# Substitutions in a nanobody against a TerY-C metal binding domain-containing protein

The target is a TerY-C metal binding domain-containing protein from Bacillota.

Target sequence, possibly a single domain of the protein: MAGCRICKQEMLTAQGCAIGTVHINGKVYPRIKAGDARDFNPSMEEGERCGDCGAMKGFFHHFGCDIERCPVCGMQMISCDCEDVYYEGIGEE

Starting nanobody, numbered sequentially rather than by an antibody scheme: QLQLVESGGGLVQAGGSMRLSCAASRNIDDYTLGWHRQAPGKQRELVAKIVLHHTRYADSVKGRFTISRDNTKNTVYLQMNSLKVEDTAVYYCAARSFTRSPDYWGQGTQVTVSS

Predicted starting complex, target first:
């Protein structure tokens, strides 16, 4: 069972990560969803899951996904050059 | 609190190699780990970071330095090859959890590269 490291859901059954924001260099940004125009794979079909993290089209990628793009620089989210990157924990319960 | 202690620094001739270690006081599985350095009169700069299976290096050290970790020993390493005088700096180990928390820093270890 693969668990998302930041939202703790099972990646194979969850619709997507429950954490939808990321802090980058002191500012807060919405994460880019699977199948978004800015995502690596904007051509996802309805009901399709991301081949890397399992997130459904229209939902946030799970942490560490190779496909997710940075909302600031546009490069791979997990390895980009942006500074002071961290994710909020699960928000209001 | 996570505590980080660097070791392995010292004096080395240009062209030589050195391995830095950073021992963590607890499990590091869910941290972004990195090495930074600060030369006299310069700002601290990222040298290398590792998050999950991804590594990232400053352009000035690519192909010469390798970051790695051993989660069973709670230790992160920096293998430095083909050292240059310009690599002289205090090297710091850093850790950040994936979610909101403060950065953790070691005290630093001096690396001096002589020509």
């Amino acid at each position: 069972m693969a668990g998302c490291r930041i939202c703790k859901q099972e990646m194979l059954t969850a619709q997507g990560c429950a954490i939808g924001t990321v802090h980058i260099n002191g500012k807060v940004y919405p994460r880019i969803k699977a199948g978004d125009a800015r995502d690596f794979n904007p051509s996802m079909e309805e009901g399709e899951r991301c081949g890397d993290c399992g997130a459904m089209k229209g939902f946030f990628h799970h942490f560490g996904c190779d496909i997710e793009r940075c909302p600031v620089c546009g490069m791979q989210m997990i390895s980009c050059d942006c500074e002071d990157v961290y994710y909020e924990g699960i928000g209001e319960e | 609190q996570l505590q980080l202690v660097e070791s392995g620094g010292g004096l080395v001739q240009a062209g030589g190699s050195m391995r830095l270690s950073c021992a963590a006081s607890r499990n590091i599985d869910d941290y972004t780990l990195g090495w930074h350095r600060q030369a006299p009169g310069k700002q601290r700069e990222l040298v290398a970071k590792i998050v999950l299976h991804h590594t990232r290096y400053a352009d000035s050290v690519k192909g010469r330095f390798t970051i790695s970790r051993d989660n069973t020993k709670n230790t992160v390493y920096l293998q430095m090859n083909s050292l240059k005088v310009e690599d002289t700096a205090v090297y710091y180990c850093a850790a950040r959890s994936f979610t909101r928390s403060p950065d953790y820093w070691g005290q630093g270890t001096q690396v001096t590269v002589s020509s």

All structures and binding effects here are computed, not measured.

## Design 1: Methionine in place of Lys49, isoleucine in place of Arg100

Methionine in place of Lys49 in CDR2, together with isoleucine in place of Arg100 in CDR3, leaves the nanobody a weaker predicted binder. Originally, Lys49 only grazes target Cys80 and Cys82, and Arg100 grazes target Tyr86. The variant has no reliable placement on the target. Both substitutions remove a positive charge, but their effects cannot be separated. The starting design stays.

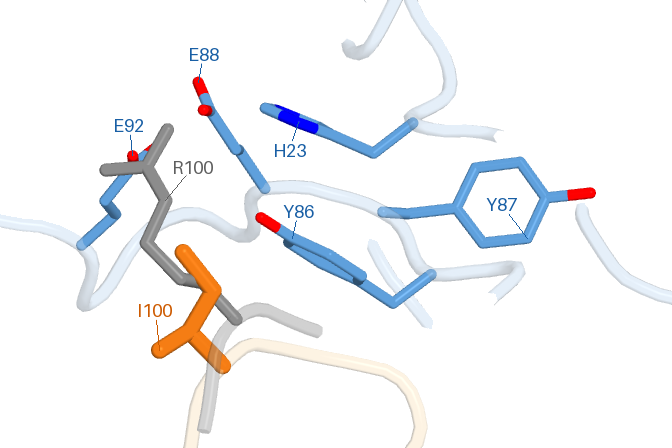
Isoleucine in place of Arg100 near target Tyr86, Tyr87 and Glu88, with the old side chain gray, the new one orange and target residues blue. Throughout, dashed lines are the polar contacts of just the one model drawn; the description keeps to bonds found in a majority of the models.

## Design 2: Aspartate in place of Leu52, valine in place of Phe98

With aspartate in place of Leu52 in CDR2 and valine in place of Phe98 in CDR3, the binder is predicted to grip the target worse. Both original residues rest against target Arg5 and Phe63, and Phe98 forms a backbone-to-backbone hydrogen bond with target Tyr87. No dependable binding geometry emerges afterward. Adding charge and removing bulk may spoil the hydrophobic cover over target Phe63, and neither substitution is kept.

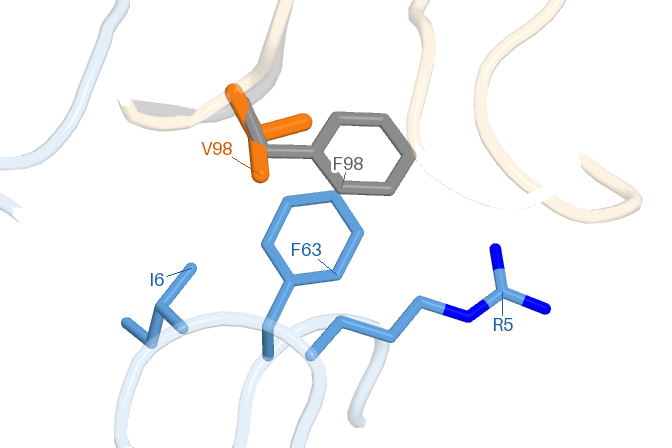
Valine in place of Phe98, with target Arg5, Ile6 and Phe63.

## Design 3: Glutamine in place of Arg96

After glutamine takes the place of Arg96 in CDR3, the binder is expected to bind tighter. Arginine forms a salt bridge with target Asp84, whereas glutamine only brushes target Asp84, Val85 and Tyr86. Binder Leu52 also loses its packing against target Arg5. These contacts do not explain the gain. Gln96 is carried forward into the best design so far.

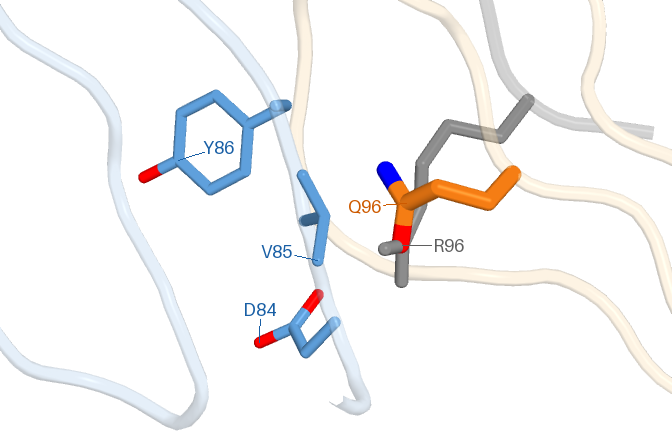
Glutamine in place of Arg96, with target Asp84, Val85 and Tyr86.

## Design 4: Tryptophan in place of Thr99

One would expect the variant with tryptophan in place of Thr99 in CDR3 to bind more weakly than the best design so far. The indole keeps threonine's contact with target Ile6 and reaches target Gly89, Ile90 and Gly91. Binder Arg56 gains packing against target Ser79, while binder Arg100 replaces Ser101 against target Tyr86. The bulky ring may shift the loop at a cost that outweighs its added contacts. Thr99 stays.

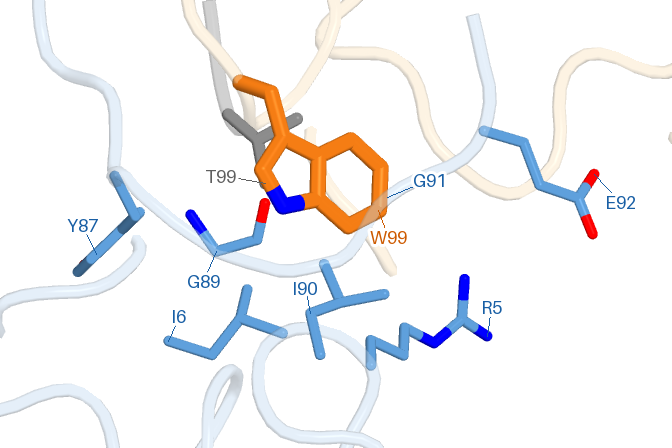
Tryptophan in place of Thr99, with target Ile6, Gly89, Ile90 and Gly91.

## Design 5: Isoleucine in place of Leu52, glutamine in place of His54

In the predictions, isoleucine in place of Leu52 with glutamine in place of His54 appears to compromise binding severely. Beforehand, Leu52 lies against target Phe63, while His54 hydrogen-bonds to target Asp66 and leans on target Ile78. The variant cannot be positioned with confidence. Altered branching, loss of the flat ring, or both may disturb the fit of CDR2, and the pair is dropped.

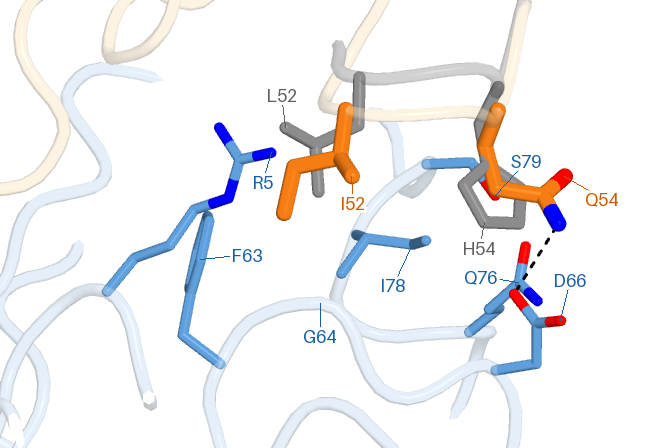
Isoleucine in place of Leu52 and glutamine in place of His54, with target Phe63, Asp66 and Ile78.

## Design 6: Proline in place of Ser97

Proline in place of Ser97 in CDR3 leaves the nanobody a stronger predicted binder. Serine and proline both make only glancing contact with target Val85 and Tyr86, so direct contacts offer no explanation. Proline restricts backbone rotation and may hold the loop in a shape suited to binding. Pro97 joins Gln96 in the best design so far.

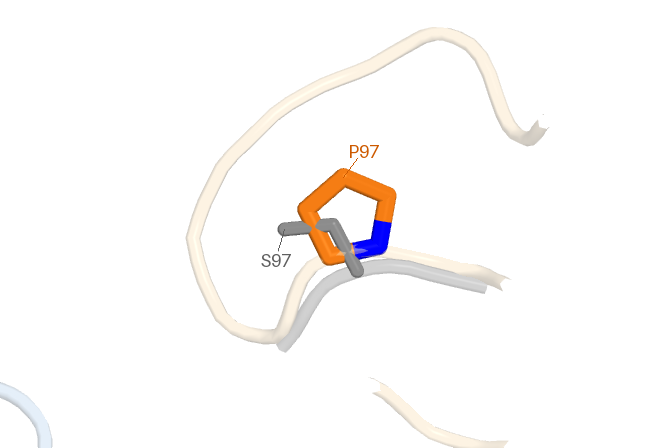
Proline in place of Ser97, with no target residue near enough to be drawn.

## Design 7: Phenylalanine in place of Lys49

With phenylalanine in place of Lys49, the modelled binder grips the target far worse. In the best design so far, this lysine lies along target Ser79 and hydrogen-bonds to the backbone of target Cys80. Phenylalanine's rigid side chain cannot donate that bond, which may be why the variant finds no convincing bound arrangement. Lys49 is retained.

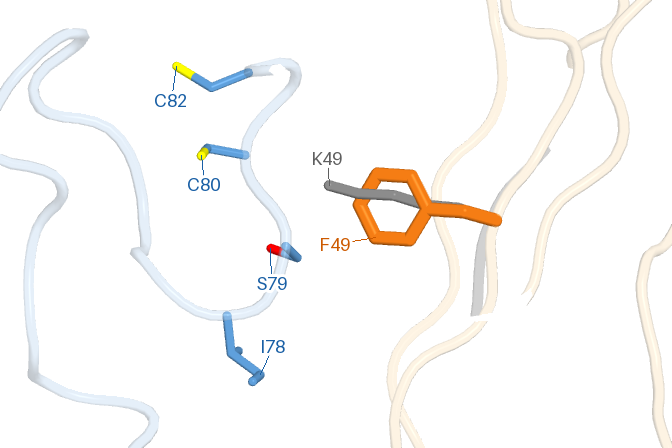
Phenylalanine in place of Lys49, with target Ile78, Ser79, Cys80 and Cys82.

## Design 8: Glutamate in place of Asp29

After glutamate takes the place of Asp29 in CDR1, the binder is predicted to bind about as before. Either residue hydrogen-bonds to target Arg5 through its own backbone, so lengthening the side chain while keeping its charge plausibly matters little. Asp29 stays.

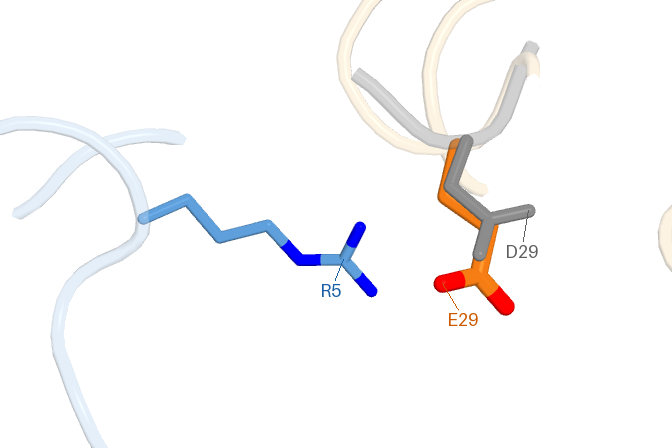
Glutamate in place of Asp29, with target Arg5.

## Design 9: Phenylalanine in place of Gln96

One would expect the variant with phenylalanine in place of Gln96 to bind more weakly than the best design so far. Glutamine by now nestles against target Val85 and Tyr86, whereas phenylalanine makes no consistent target contact. Binder Arg100 takes over from Ser101 against target Tyr86 and gains a backbone-to-backbone hydrogen bond with target Tyr87. The ring seems to fit poorly where the flexible amide sits, and Gln96 remains.

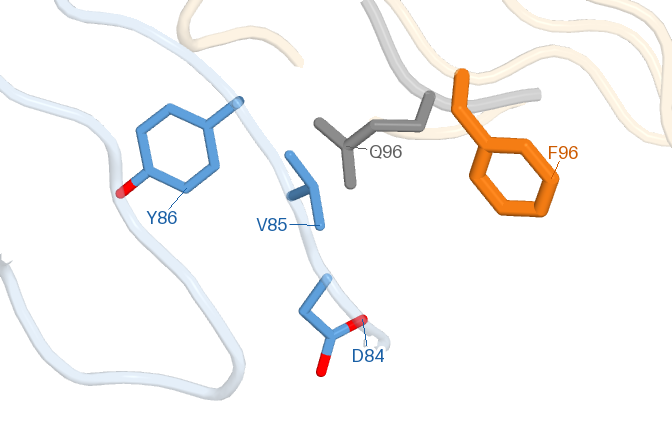
Phenylalanine in place of Gln96, with target Asp84, Val85 and Tyr86.

## Design 10: Isoleucine in place of Lys49, methionine in place of Arg56

As computed, isoleucine in place of Lys49 with methionine in place of Arg56 appears to compromise binding greatly. In CDR2, Lys49 contacts target Ser79 and bonds to the backbone of target Cys80, while Arg56 forms a salt bridge with target Asp81. Nonpolar replacements can supply neither polar interaction, and the variant's position on the target is uncertain. The share due to Arg56 is unknown, and both original residues stay.

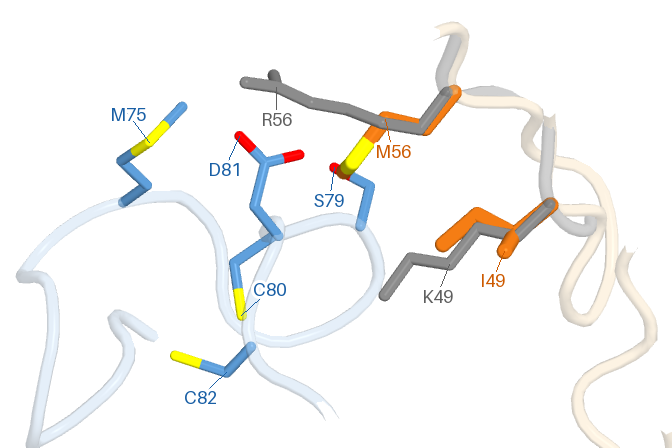
Isoleucine in place of Lys49 and methionine in place of Arg56, laid onto the earlier design's pose, with target Ser79, Cys80 and Asp81.

## Design 11: Arginine in place of His54

Arginine in place of His54 leaves the nanobody a roughly equally good predicted binder. The hydrogen bond to target Asp66 becomes a salt bridge, and packing against target Ile78 persists. Arginine seems to do both of histidine's jobs, with any extra attraction perhaps offset by the cost of ordering a long side chain. His54 is kept.

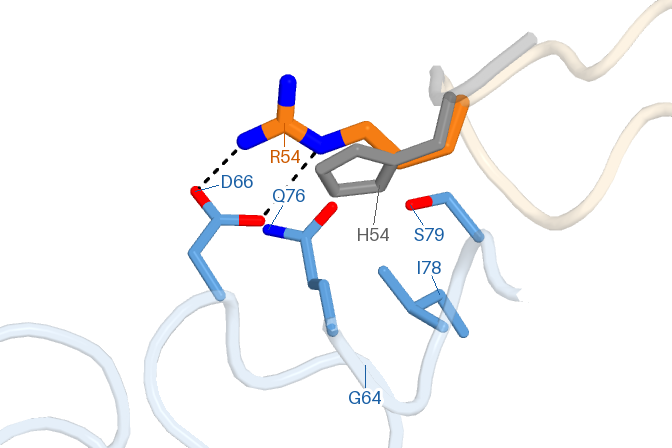
Arginine in place of His54, with target Asp66, Ile78 and Ser79.

## Design 12: Tyrosine in place of Thr99

With tyrosine in place of Thr99, the binder is predicted to grip the target worse. Tyrosine gives up target Ile6 for target Gly89, Gly91 and Glu92. Binder Leu52 regains target Arg5 and binder Arg56 hydrogen-bonds to the backbone of target Ser79, but binder Gln96 loses its packing against target Val85. As with tryptophan, a large aromatic may unsettle CDR3. Thr99 stays.

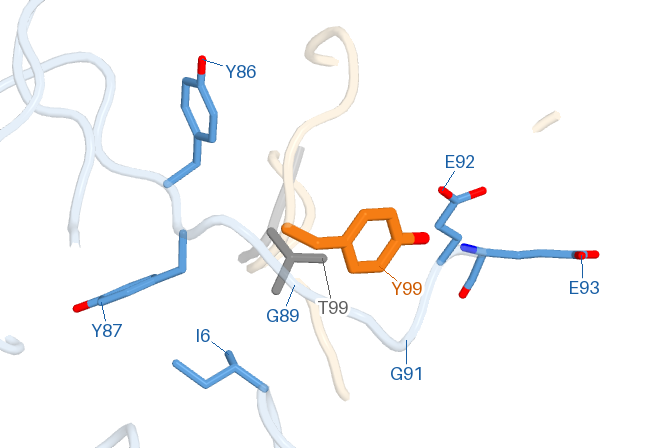
Tyrosine in place of Thr99, with target Ile6, Gly89, Gly91 and Glu92.

## Design 13: Alanine in place of Ser101, lysine in place of Asp103

After CDR3 receives alanine in place of Ser101 and lysine in place of Asp103, the binder is expected to bind tighter. Alanine rests on target Tyr86, as serine does. Asp103 holds a negative charge close to target Asp84, whereas lysine forms a salt bridge with it. Turning repulsion into attraction is a plausible explanation, although neither substitution is tested alone. Both enter the best design so far.

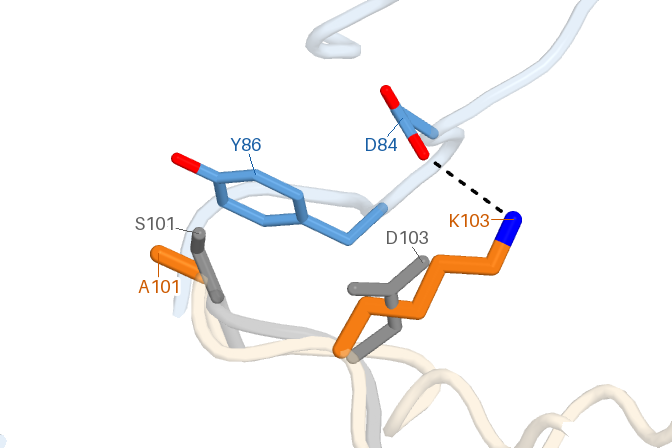
Alanine in place of Ser101 and lysine in place of Asp103, with target Asp84 and Tyr86.

## Design 14: Methionine in place of Phe98

One would expect the variant with methionine in place of Phe98 to bind more weakly than the best design so far. Methionine preserves the contact with target Phe63 and the backbone bond to target Tyr87. It and binder Leu52 also pick up target Arg5, and binder Gln96 picks up target Asp84. The contacts alone do not account for the loss, but a rigid ring may suit target Phe63 better than a flexible chain. Phe98 remains.

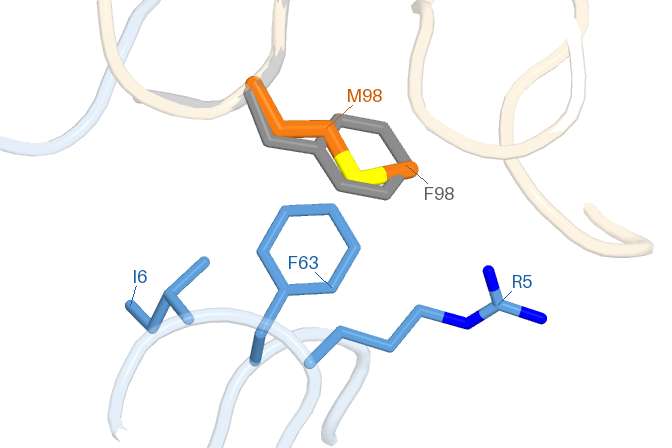
Methionine in place of Phe98, with target Arg5, Ile6 and Phe63.

## Design 15: Tyrosine in place of His54

In the predictions, tyrosine in place of His54 appears to be about neutral. Tyrosine keeps the hydrogen bond to target Asp66 and the contact with target Ile78, and adds packing against target Asp66 and Ser79. Like histidine and arginine, it combines a hydrogen-bond donor with a broad, flat surface, which may be all this site needs. His54 stays.

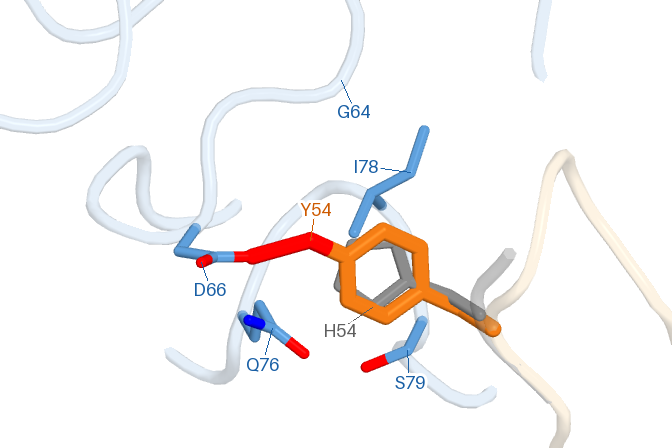
Tyrosine in place of His54, with target Asp66, Ile78 and Ser79.

## Design 16: Methionine in place of Val51

Methionine in place of Val51 in CDR2 leaves the nanobody a weaker predicted binder. Both side chains sit against target Phe63 and Ile78, so the contact partners do not explain the difference. Compact valine may already fill this hydrophobic space, leaving little room for a longer chain. Val51 is retained.

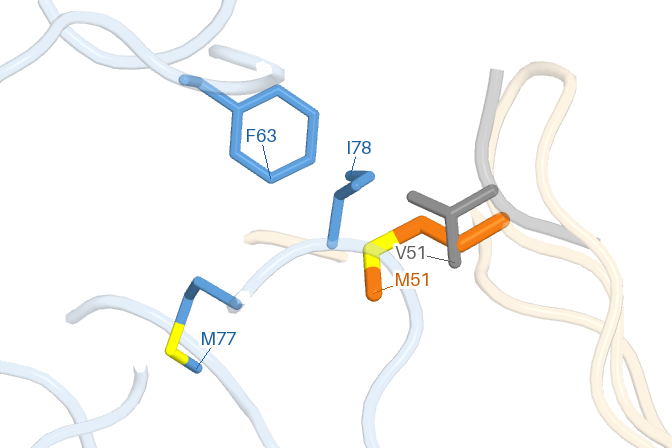
Methionine in place of Val51, with target Phe63, Met77 and Ile78.

## Design 17: Valine in place of Gln96

With valine in place of Gln96, the modelled binder grips the target far worse. Glutamine lies against Val85 and Tyr86 of the target strand, while valine only skims Val85. The short, branched side chain probably lacks the reach and shape for this surface. Gln96 stays.

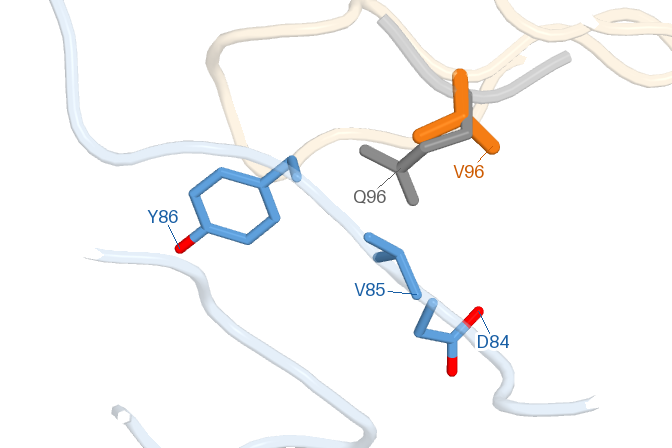
Valine in place of Gln96, with target Asp84, Val85 and Tyr86.

## The final design

The best design overall is Design 13, which differs from the start by Gln96, Pro97, Ala101 and Lys103, all in CDR3. It is predicted to bind far better than the starting nanobody, and its interface is modelled with moderate confidence.

Final sequence: QLQLVESGGGLVQAGGSMRLSCAASRNIDDYTLGWHRQAPGKQRELVAKIVLHHTRYADSVKGRFTISRDNTKNTVYLQMNSLKVEDTAVYYCAAQPFTRAPKYWGQGTQVTVSS

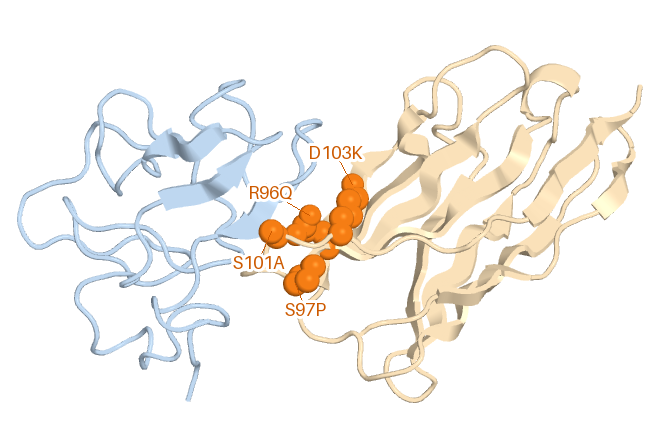
The whole final complex, with the target pale blue, the binder pale orange and side chains that differ from the start as orange spheres.

## What this target wants from a binder

In CDR3, the predictions favor glutamine at 96 against target Val85 and Tyr86, proline at 97, an aromatic phenylalanine at 98 against target Phe63, and a small threonine at 99 beside target Ile6. They also favor Ala101 and Lys103 as a pair, which places a positive charge by target Asp84.

In CDR2, they favor compact, hydrophobic Val51 by target Phe63 and Ile78, and Lys49 donating hydrogen bonds to the backbone of target Cys80 and Cys82. Binder Leu52 on target Phe63 and binder Arg56 on target Asp81 seem worth keeping, though neither is changed alone. Position 54 accepts histidine, arginine or tyrosine, each bonding to target Asp66 while resting on target Ile78. In CDR1, Asp30 forms a salt bridge with target Arg5, and either acidic residue serves at 29.

The predictions argue against nonpolar residues at binder position 49, methionine at 51 or 98, large aromatics at 99, and arginine, phenylalanine or valine at 96. They also caution against adding bulk just to gain contacts, since a side chain that touches more of the target does not necessarily give a better predicted binder.